Scientist: Which surface of the target does this minibinder cover? The target is the transcription antitermination protein NusB from Alphaproteobacteria.

Target sequence: MTSPKPDKPEETGRERSAARLAAVQALYEMDMVGAKANSVLEEFLLNRWRKADSSETSLRDSDGNPENAAEPLVEPDKEWLSELVHGVTKRHLELDSLIEPALKGDLTLERLESLIRVILRAGAYELSTKRNIPAAVVINEYLDVAHAFFEGNEPNLVNGVLDKVAHEIRKD

Starting binder, 66 residues: MSEEEKRAKNKELKELMEIAHYYFGDYALRLQKGAIANGADIDELIQLIKVLLIIVKIFKRKEKIP

This is the structural model for those sequences.
Amino acid sequence: MTSPKPDKPEETGRERSAARLAAVQALYEMDMVGAKANSVLEEFLLNRWRKADSSETSLRDSDGNPENAAEPLVEPDKEWLSELVHGVTKRHLELDSLIEPALKGDLTLERLESLIRVILRAGAYELSTKRNIPAAVVINEYLDVAHAFFEGNEPNLVNGVLDKVAHEIRKD
Amino acid sequence: MSEEEKRAKNKELKELMEIAHYYFGDYALRLQKGAIANGADIDELIQLIKVLLIIVKIFKRKEKIP
């Protein structure tokens, strides 16, 4: 029995990619303001996504067929968002112990920019807990997140560190 | 940091906060106040608001279809 593909890989990936981006933002805000996970998630689930969406003019081809209109905004997968934020928060010391050995040279976790540290924690969390997802897919997703925030060499750092973490924890 | 550099960063933060308040309302202000109370300096505040605004930039790009 083959069900129709419930979501195209691109559609499922977009909702999960949005959830990863939102989770990184939420974790970063938690670190910056000392807020609790539930407080920040409540803003995302009730307010932030709606305000960002509603503040933009609906993109439709005003002269054309509605079927040719721009695709709707991709809403984050709410379950993925919630699990990422809570899971990283609960396991943050364990995740740091996975990341620290993968850093090159004189870099320490404390010397990393806070946003990079958050991205690495989220990636390491997913690598360690979502073993049904290929490591390359997880790493590429967090590379995409890094590209959303950085234009320099930071995505390369994220890629290299997460690759080392994956080789260490998924070599079973 | 020089006086001129301080004034430029304060102006940048003010402009970013106006944009963030437009999109996120009181949440942007609560985020700023929380970060200040948690010891954030001006550079950290600027980065925090830029990060908050990235989601707006991402969704605007995805909505534009030629």

Colleague: A largely helical face with neighbouring loops. NusB offers hydrophobic side chains such as Leu21, Met32, Trp49 and Phe149 among charged ones such as Glu29, Arg48 and Glu113. All structures and binding effects here are computed rather than measured. Each trial makes swaps in the reference, meaning the best binder so far.

Scientist: How do glutamine in place of Tyr23 and methionine in place of Val51 compare with the start?

Colleague: The variant probably underperforms it. Tyr23 rests against NusB Ser55, and Val51 against NusB Tyr28 and Phe149. The variant has no reliable placement, so I can only infer that methionine may be too long for that aromatic site.

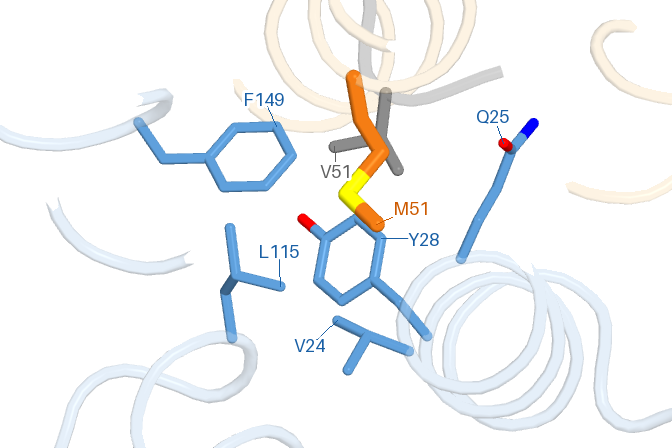
Methionine in place of Val51 near NusB Gln25, Tyr28 and Phe149, with the old side chain gray, the new orange and target residues blue. These views use one predicted model apiece and draw its polar contacts as dashes; some don't hold up in repeat predictions, and the text doesn't count them.

Scientist: Are phenylalanine in place of Tyr27 and aspartate in place of Leu29 tolerated?

Colleague: No, predicted affinity is lost. Tyr27 hydrogen-bonds to NusB Glu29 and Arg48, and phenylalanine lacks its hydroxyl. Leu29 has no steady target contact, but aspartate could destabilize helix 2. With the new pose uncertain, either could matter.

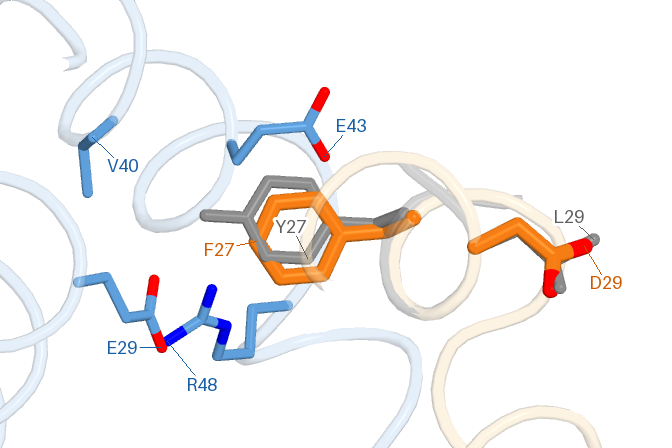
Phenylalanine in place of Tyr27 and aspartate in place of Leu29, overlaid on the earlier pose near NusB Glu29, Glu43 and Arg48.

Scientist: Do arginine in place of Ala35 and tyrosine in place of Ile58 weaken or strengthen the association?

Colleague: They are predicted to weaken it greatly. Ala35 grazes NusB Met32 and Val33, while Ile58 meets NusB Leu21. No dependable pose emerges, but larger, more polar side chains may suit these hydrophobic spots poorly.

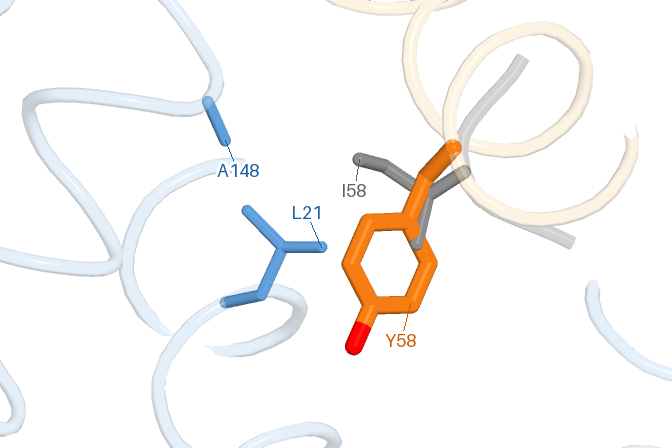
Tyrosine in place of Ile58, overlaid on the earlier pose near NusB Leu21 and Ala148.

Scientist: Which way, if any, do lysine in place of Ala40 and glycine in place of Arg61 move binding?

Colleague: Upward in the prediction, making this the reference. Lys40 lies against NusB Met32, which alanine hardly reaches, plausibly using its hydrocarbon stem, while binder Glu44 loses its packing there. Gly61 brushes NusB Glu71, whereas arginine has no steady partner. Either swap could be responsible.

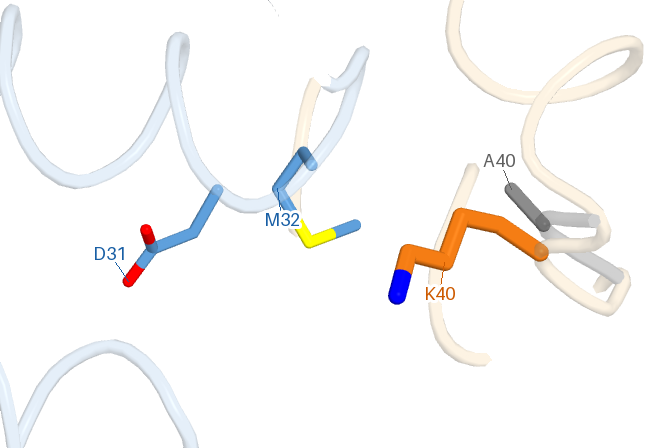
Lysine in place of Ala40 near NusB Asp31 and Met32.

Scientist: How do threonine in place of Asn38 and asparagine in place of Glu63 fare?

Colleague: They probably underperform the reference. Asn38 hydrogen-bonds to the backbone of NusB Asp31 and Met32, which the shorter threonine may not reach. Glu63 has no steady contact to lose, and the variant's placement is unclear.

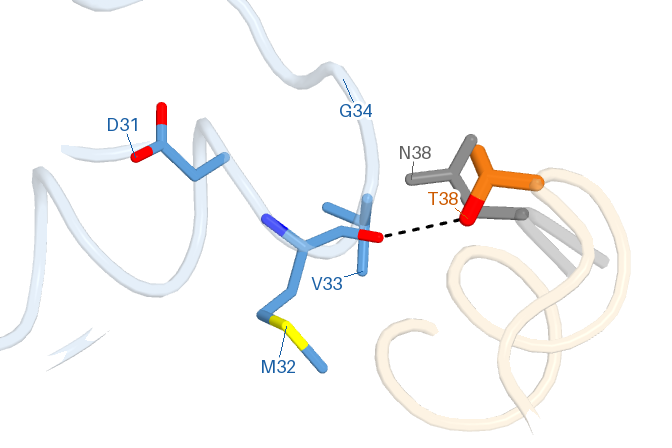
Threonine in place of Asn38 near NusB Asp31, Met32 and Val33.

Scientist: Does affinity hold with leucine in place of Phe24, phenylalanine in place of Tyr27, leucine in place of Val51 and arginine in place of Lys64?

Colleague: No, the predicted loss is large. Phe24 and Tyr27 both lean on NusB Arg48, Val51 fills the aromatic site, and Lys64 has no regular partner. Lost hydrogen bonds and altered packing are plausible causes, though there is no trustworthy pose to check.

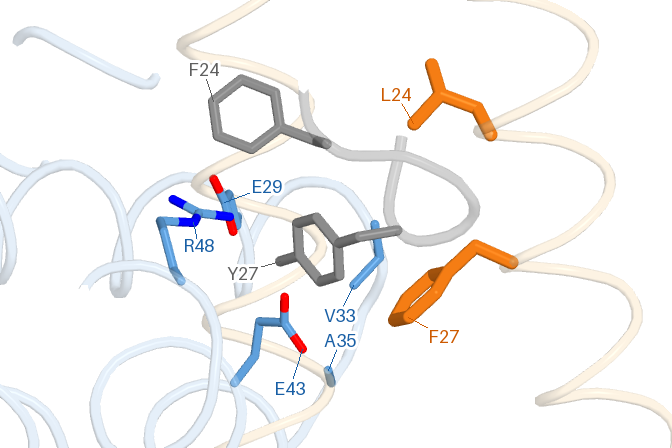
Phenylalanine in place of Tyr27 and leucine in place of Phe24, overlaid on the earlier pose near NusB Glu29, Glu43 and Arg48.

Scientist: Is association weaker or stronger with histidine in place of Tyr27, methionine in place of Ala35, valine in place of Phe59 and glutamine in place of Lys62?

Colleague: Much weaker, as modelled. Phe59 contacts NusB Trp49, Ala52 and Leu73, a patch valine may underfill. Histidine may miss tyrosine's hydrogen bonds, methionine may crowd NusB Met32, and glutamine removes a positive charge beside NusB Glu67. The new contacts are unresolved.

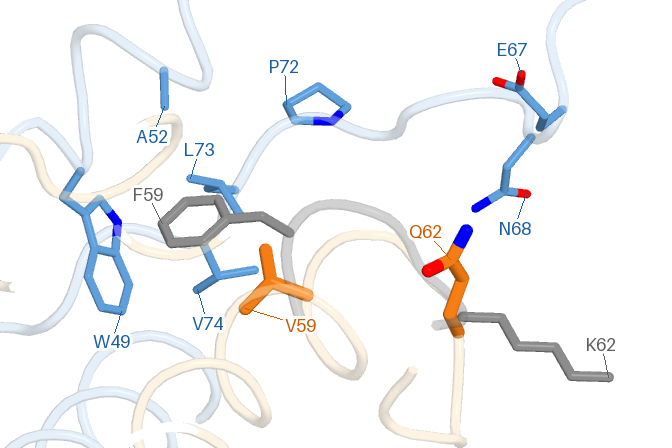
Valine in place of Phe59 and glutamine in place of Lys62 near NusB Trp49, Glu67 and Leu73.

Scientist: Where does binding go with isoleucine in place of His21, methionine in place of Phe24, lysine in place of Phe59 and lysine in place of Glu63?

Colleague: Sharply downward, by prediction. His21 and Glu63 lack steady contacts, so suspicion falls on losing the rings against NusB Arg48 and Trp49. Lys59 would also bring charge to a hydrophobic patch, though the variant cannot be placed reliably.

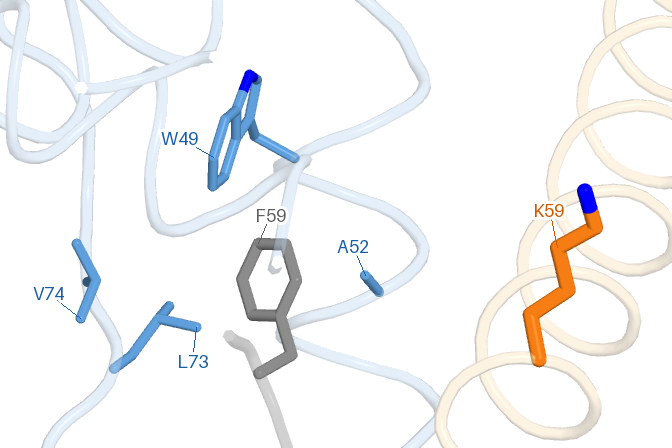
Lysine in place of Phe59, overlaid on the earlier pose near NusB Trp49, Ala52 and Leu73.

Scientist: How do you rate glutamine in place of Tyr23 with leucine in place of Ile54?

Colleague: It probably matches the reference, which stays. Leu54 keeps NusB Phe149 and adds NusB Ala148. Gln23 grazes NusB Lys51, where Tyr23 currently has no steady contact. Binder Phe24 gains a backbone hydrogen bond to that lysine, but Ile55 loses NusB Trp49, so the changes may cancel. This also suggests that Met51 is the first trial's liability.

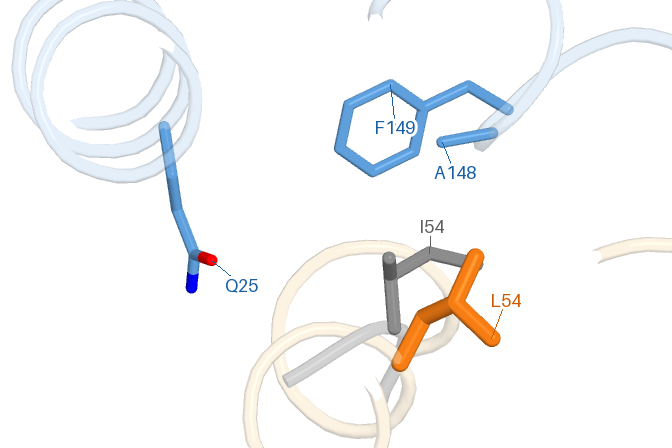
Leucine in place of Ile54 near NusB Gln25, Ala148 and Phe149.

Scientist: Are isoleucine in place of Gly34 and glutamine in place of Ile55 tolerated?

Colleague: No, affinity is expected to fall. Gly34 sits close to NusB Met32 and Val33, perhaps leaving little room. Ile55 nestles against NusB Arg48 and Trp49, where an amide may be costly to bury. No clear pose settles it.

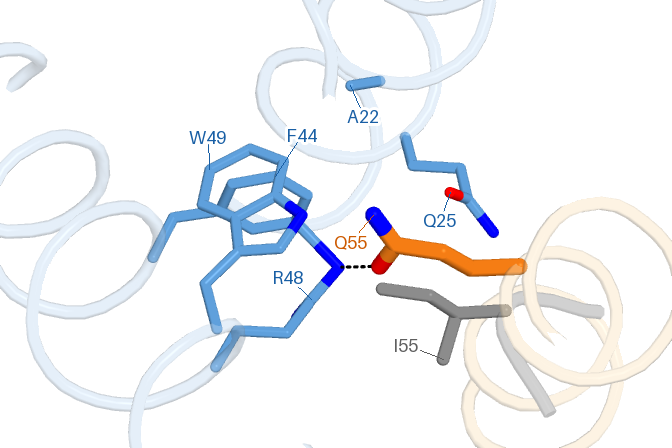
Glutamine in place of Ile55 near NusB Gln25, Arg48 and Trp49.

Scientist: Do alanine in place of Gly34 and threonine in place of Lys60 loosen or tighten the association?

Colleague: They are predicted to loosen it. Ala34 gains packing against NusB Val33, but Thr60 trades a salt bridge with NusB Glu56 for glancing contacts. Binder Val51, Ile55 and Phe59 also lose interactions, suggesting that helix 3 sits less well.

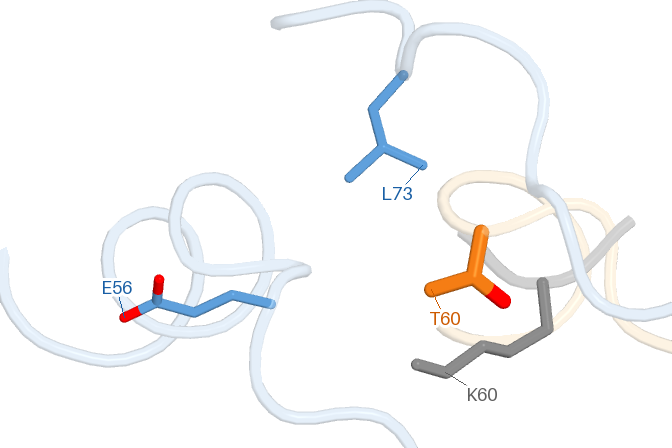
Threonine in place of Lys60 near NusB Glu56 and Leu73.

Scientist: In what direction do tryptophan in place of Ala35 and serine in place of Leu52 move binding?

Colleague: Far downward, as computed. Both original residues touch the target only lightly, Leu52 at NusB Gln25, Glu29 and Arg48. Without a credible new pose, I can only suggest that tryptophan crowds NusB Met32 or serine destabilizes helix 3.

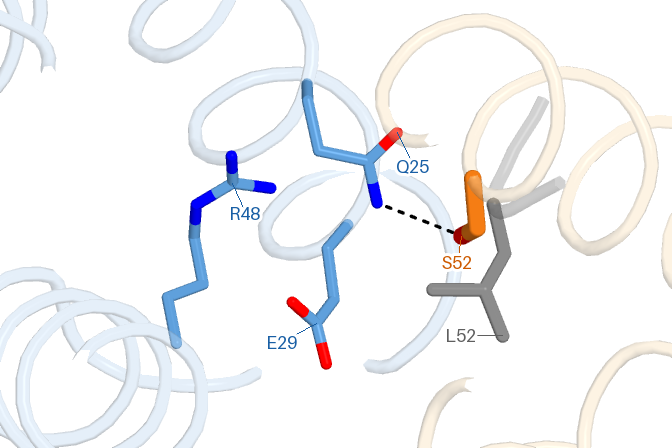
Serine in place of Leu52 near NusB Gln25, Glu29 and Arg48.

Scientist: How do phenylalanine in place of Leu31 and isoleucine in place of Lys40 compare with the reference?

Colleague: They probably underperform it by a wide margin. Leu31 fits against NusB Glu29 and Val33, and Lys40 against NusB Met32. A rigid ring and a shorter, branched chain may not reproduce those fits, although their placement is uncertain.

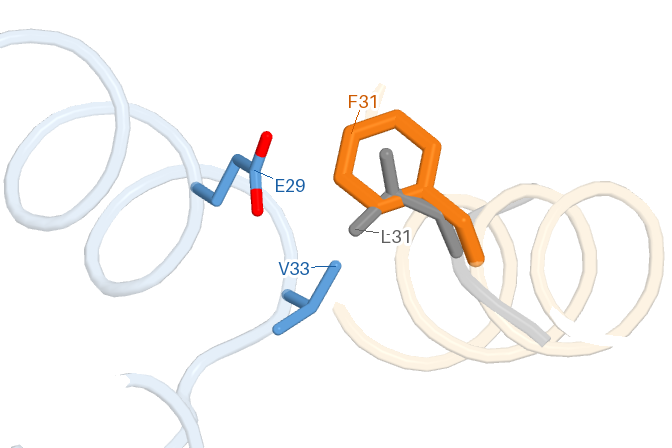
Phenylalanine in place of Leu31, overlaid on the earlier pose near NusB Glu29 and Val33.

Scientist: Can the binder take valine in place of Gly34 and methionine in place of Glu44 without losing affinity?

Colleague: No, modelled affinity drops steeply. Glu44 only skims NusB Tyr28 and Met32. The pose is unresolved, but every variant enlarging Gly34 fares worse, which fits limited room beside NusB Val33, though each carries another swap.

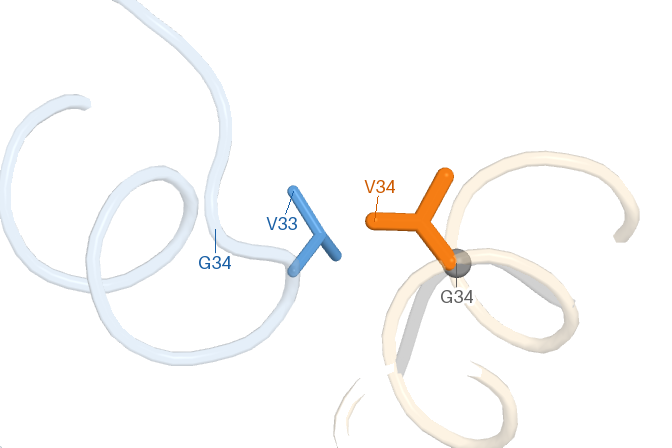
Valine in place of Gly34, overlaid on the earlier pose near NusB Val33 and Gly34.

Scientist: Do valine in place of Ile55 and isoleucine in place of Lys60 weaken or strengthen the association?

Colleague: They strengthen it in the prediction, and both carry forward. The pose shifts: position 55 moves from NusB Arg48 and Trp49 to NusB Gln25, and Ile60 exchanges the salt bridge for packing against NusB Ala70. Binder Phe59 gains NusB Ala18 and loses NusB Leu73. Compact hydrophobic side chains may let helix 3 settle more favorably.

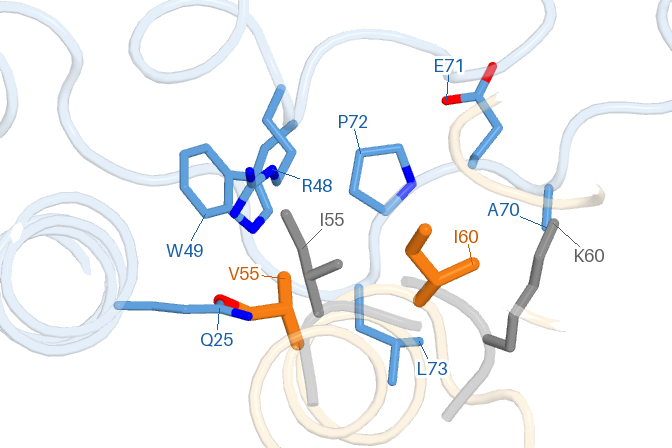
Isoleucine in place of Lys60 and valine in place of Ile55 near NusB Gln25, Trp49 and Ala70.

Scientist: Which way does binding move with valine in place of Ile49 and phenylalanine in place of Ile65?

Colleague: Downward, by prediction. Neither position has a steady target contact before or after, so the contacts do not explain it.

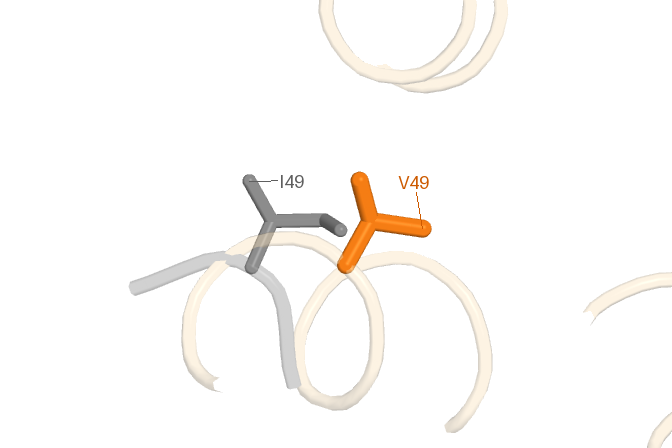
Valine in place of Ile49, with no target residue close enough to draw.

Scientist: How do you rate arginine in place of Gln47, asparagine in place of Val56, glutamate in place of Lys62 and phenylalanine in place of Ile65?

Colleague: The variant probably far outperforms the reference, and replaces it. Where Gln47 hydrogen-bonds to NusB Glu113, the longer, positive Arg47 forms a salt bridge, also bonding to the backbone of NusB Phe149 and touching NusB Phe150. From previously unengaged positions, Asn56 hydrogen-bonds to the backbone of NusB Arg50, and Phe65 covers NusB Ser17, Leu21, Asp144 and Val145. Position 62 stays free. Since Phe65 finds no partner in the preceding trial, its packing seems to depend on the pose shift seen here. No swap earns the credit alone.

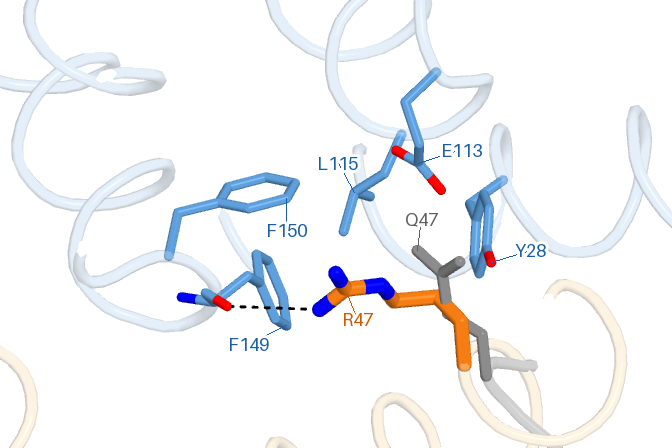
Arginine in place of Gln47 near NusB Glu113, Phe149 and Phe150.

Scientist: Are isoleucine in place of Val55, lysine in place of Phe59, arginine in place of Glu62 and isoleucine in place of Phe65 tolerated?

Colleague: No, much predicted affinity is lost. Phe59 nests among NusB Ala18, Leu21, Trp49, Pro72 and Pro76, whereas lysine merely brushes NusB Asp61 and Ser62 in a shifted pose. Ile55 loses NusB Phe149, Ile65 moves onto it, and Arg62 stays unengaged. Vacating both phenylalanine sites is a likely cause.

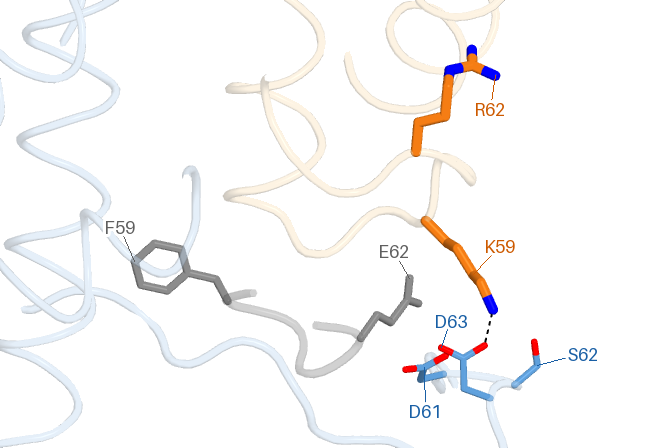
Lysine in place of Phe59 and arginine in place of Glu62 near NusB Asp61, Ser62 and Asp63, with the old binder overlaid on the new pose.

Scientist: Is association weaker or stronger with glutamine in place of Asn56 and valine in place of Ile60?

Colleague: Weaker, as modelled. Gln56 loses the hydrogen bond to the backbone of NusB Arg50. Ile60 presses against NusB Arg50 and Lys51, while valine makes only light contacts elsewhere. Binder Tyr22 and Tyr23 also lose contacts with that loop, so exact side-chain length seems important here.

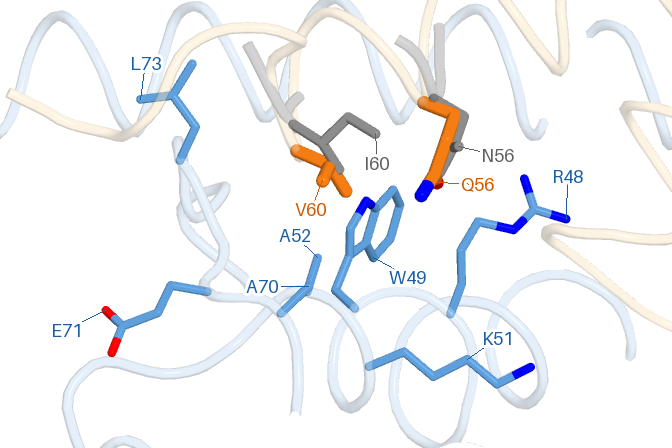
Valine in place of Ile60 and glutamine in place of Asn56 near NusB Lys51, Ala52 and Leu73.

Scientist: Which design is best overall?

Colleague: The one carrying Lys40, Arg47, Val55, Asn56, Ile60, Gly61, Glu62 and Phe65. It is predicted to bind far better than the start, with a confidently modelled interface.

Final binder: MSEEEKRAKNKELKELMEIAHYYFGDYALRLQKGAIANGKDIDELIRLIKVLLIVNKIFIGEEKFP

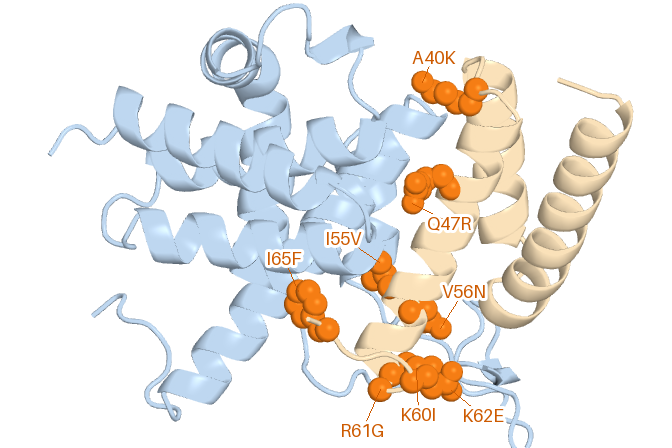
The final complex, with NusB pale blue, the binder pale orange and side chains that differ from the start as orange spheres.

Scientist: What does this target want from a binder?

Colleague: The predictions favor a hydrophobic face on helix 3, with compact valines at 51 and 55 against NusB Phe149, and phenylalanines at 59 and loop position 65 around NusB Leu21. Polar anchors flank it: Arg47 pairs with NusB Glu113, and Asn56, supported by Ile60, holds the loop at NusB Arg50. On helix 2 and its adjoining loop, they favor Tyr27 and Leu31 at NusB Glu29, with Asn38 and Lys40 at NusB Met32.

They disfavor extra bulk at binder positions 31, 34, 35 and 51, removing the hydroxyl of Tyr27, and a small or charged residue at 59. Because the swaps always come in groups, each single-position preference remains an inference.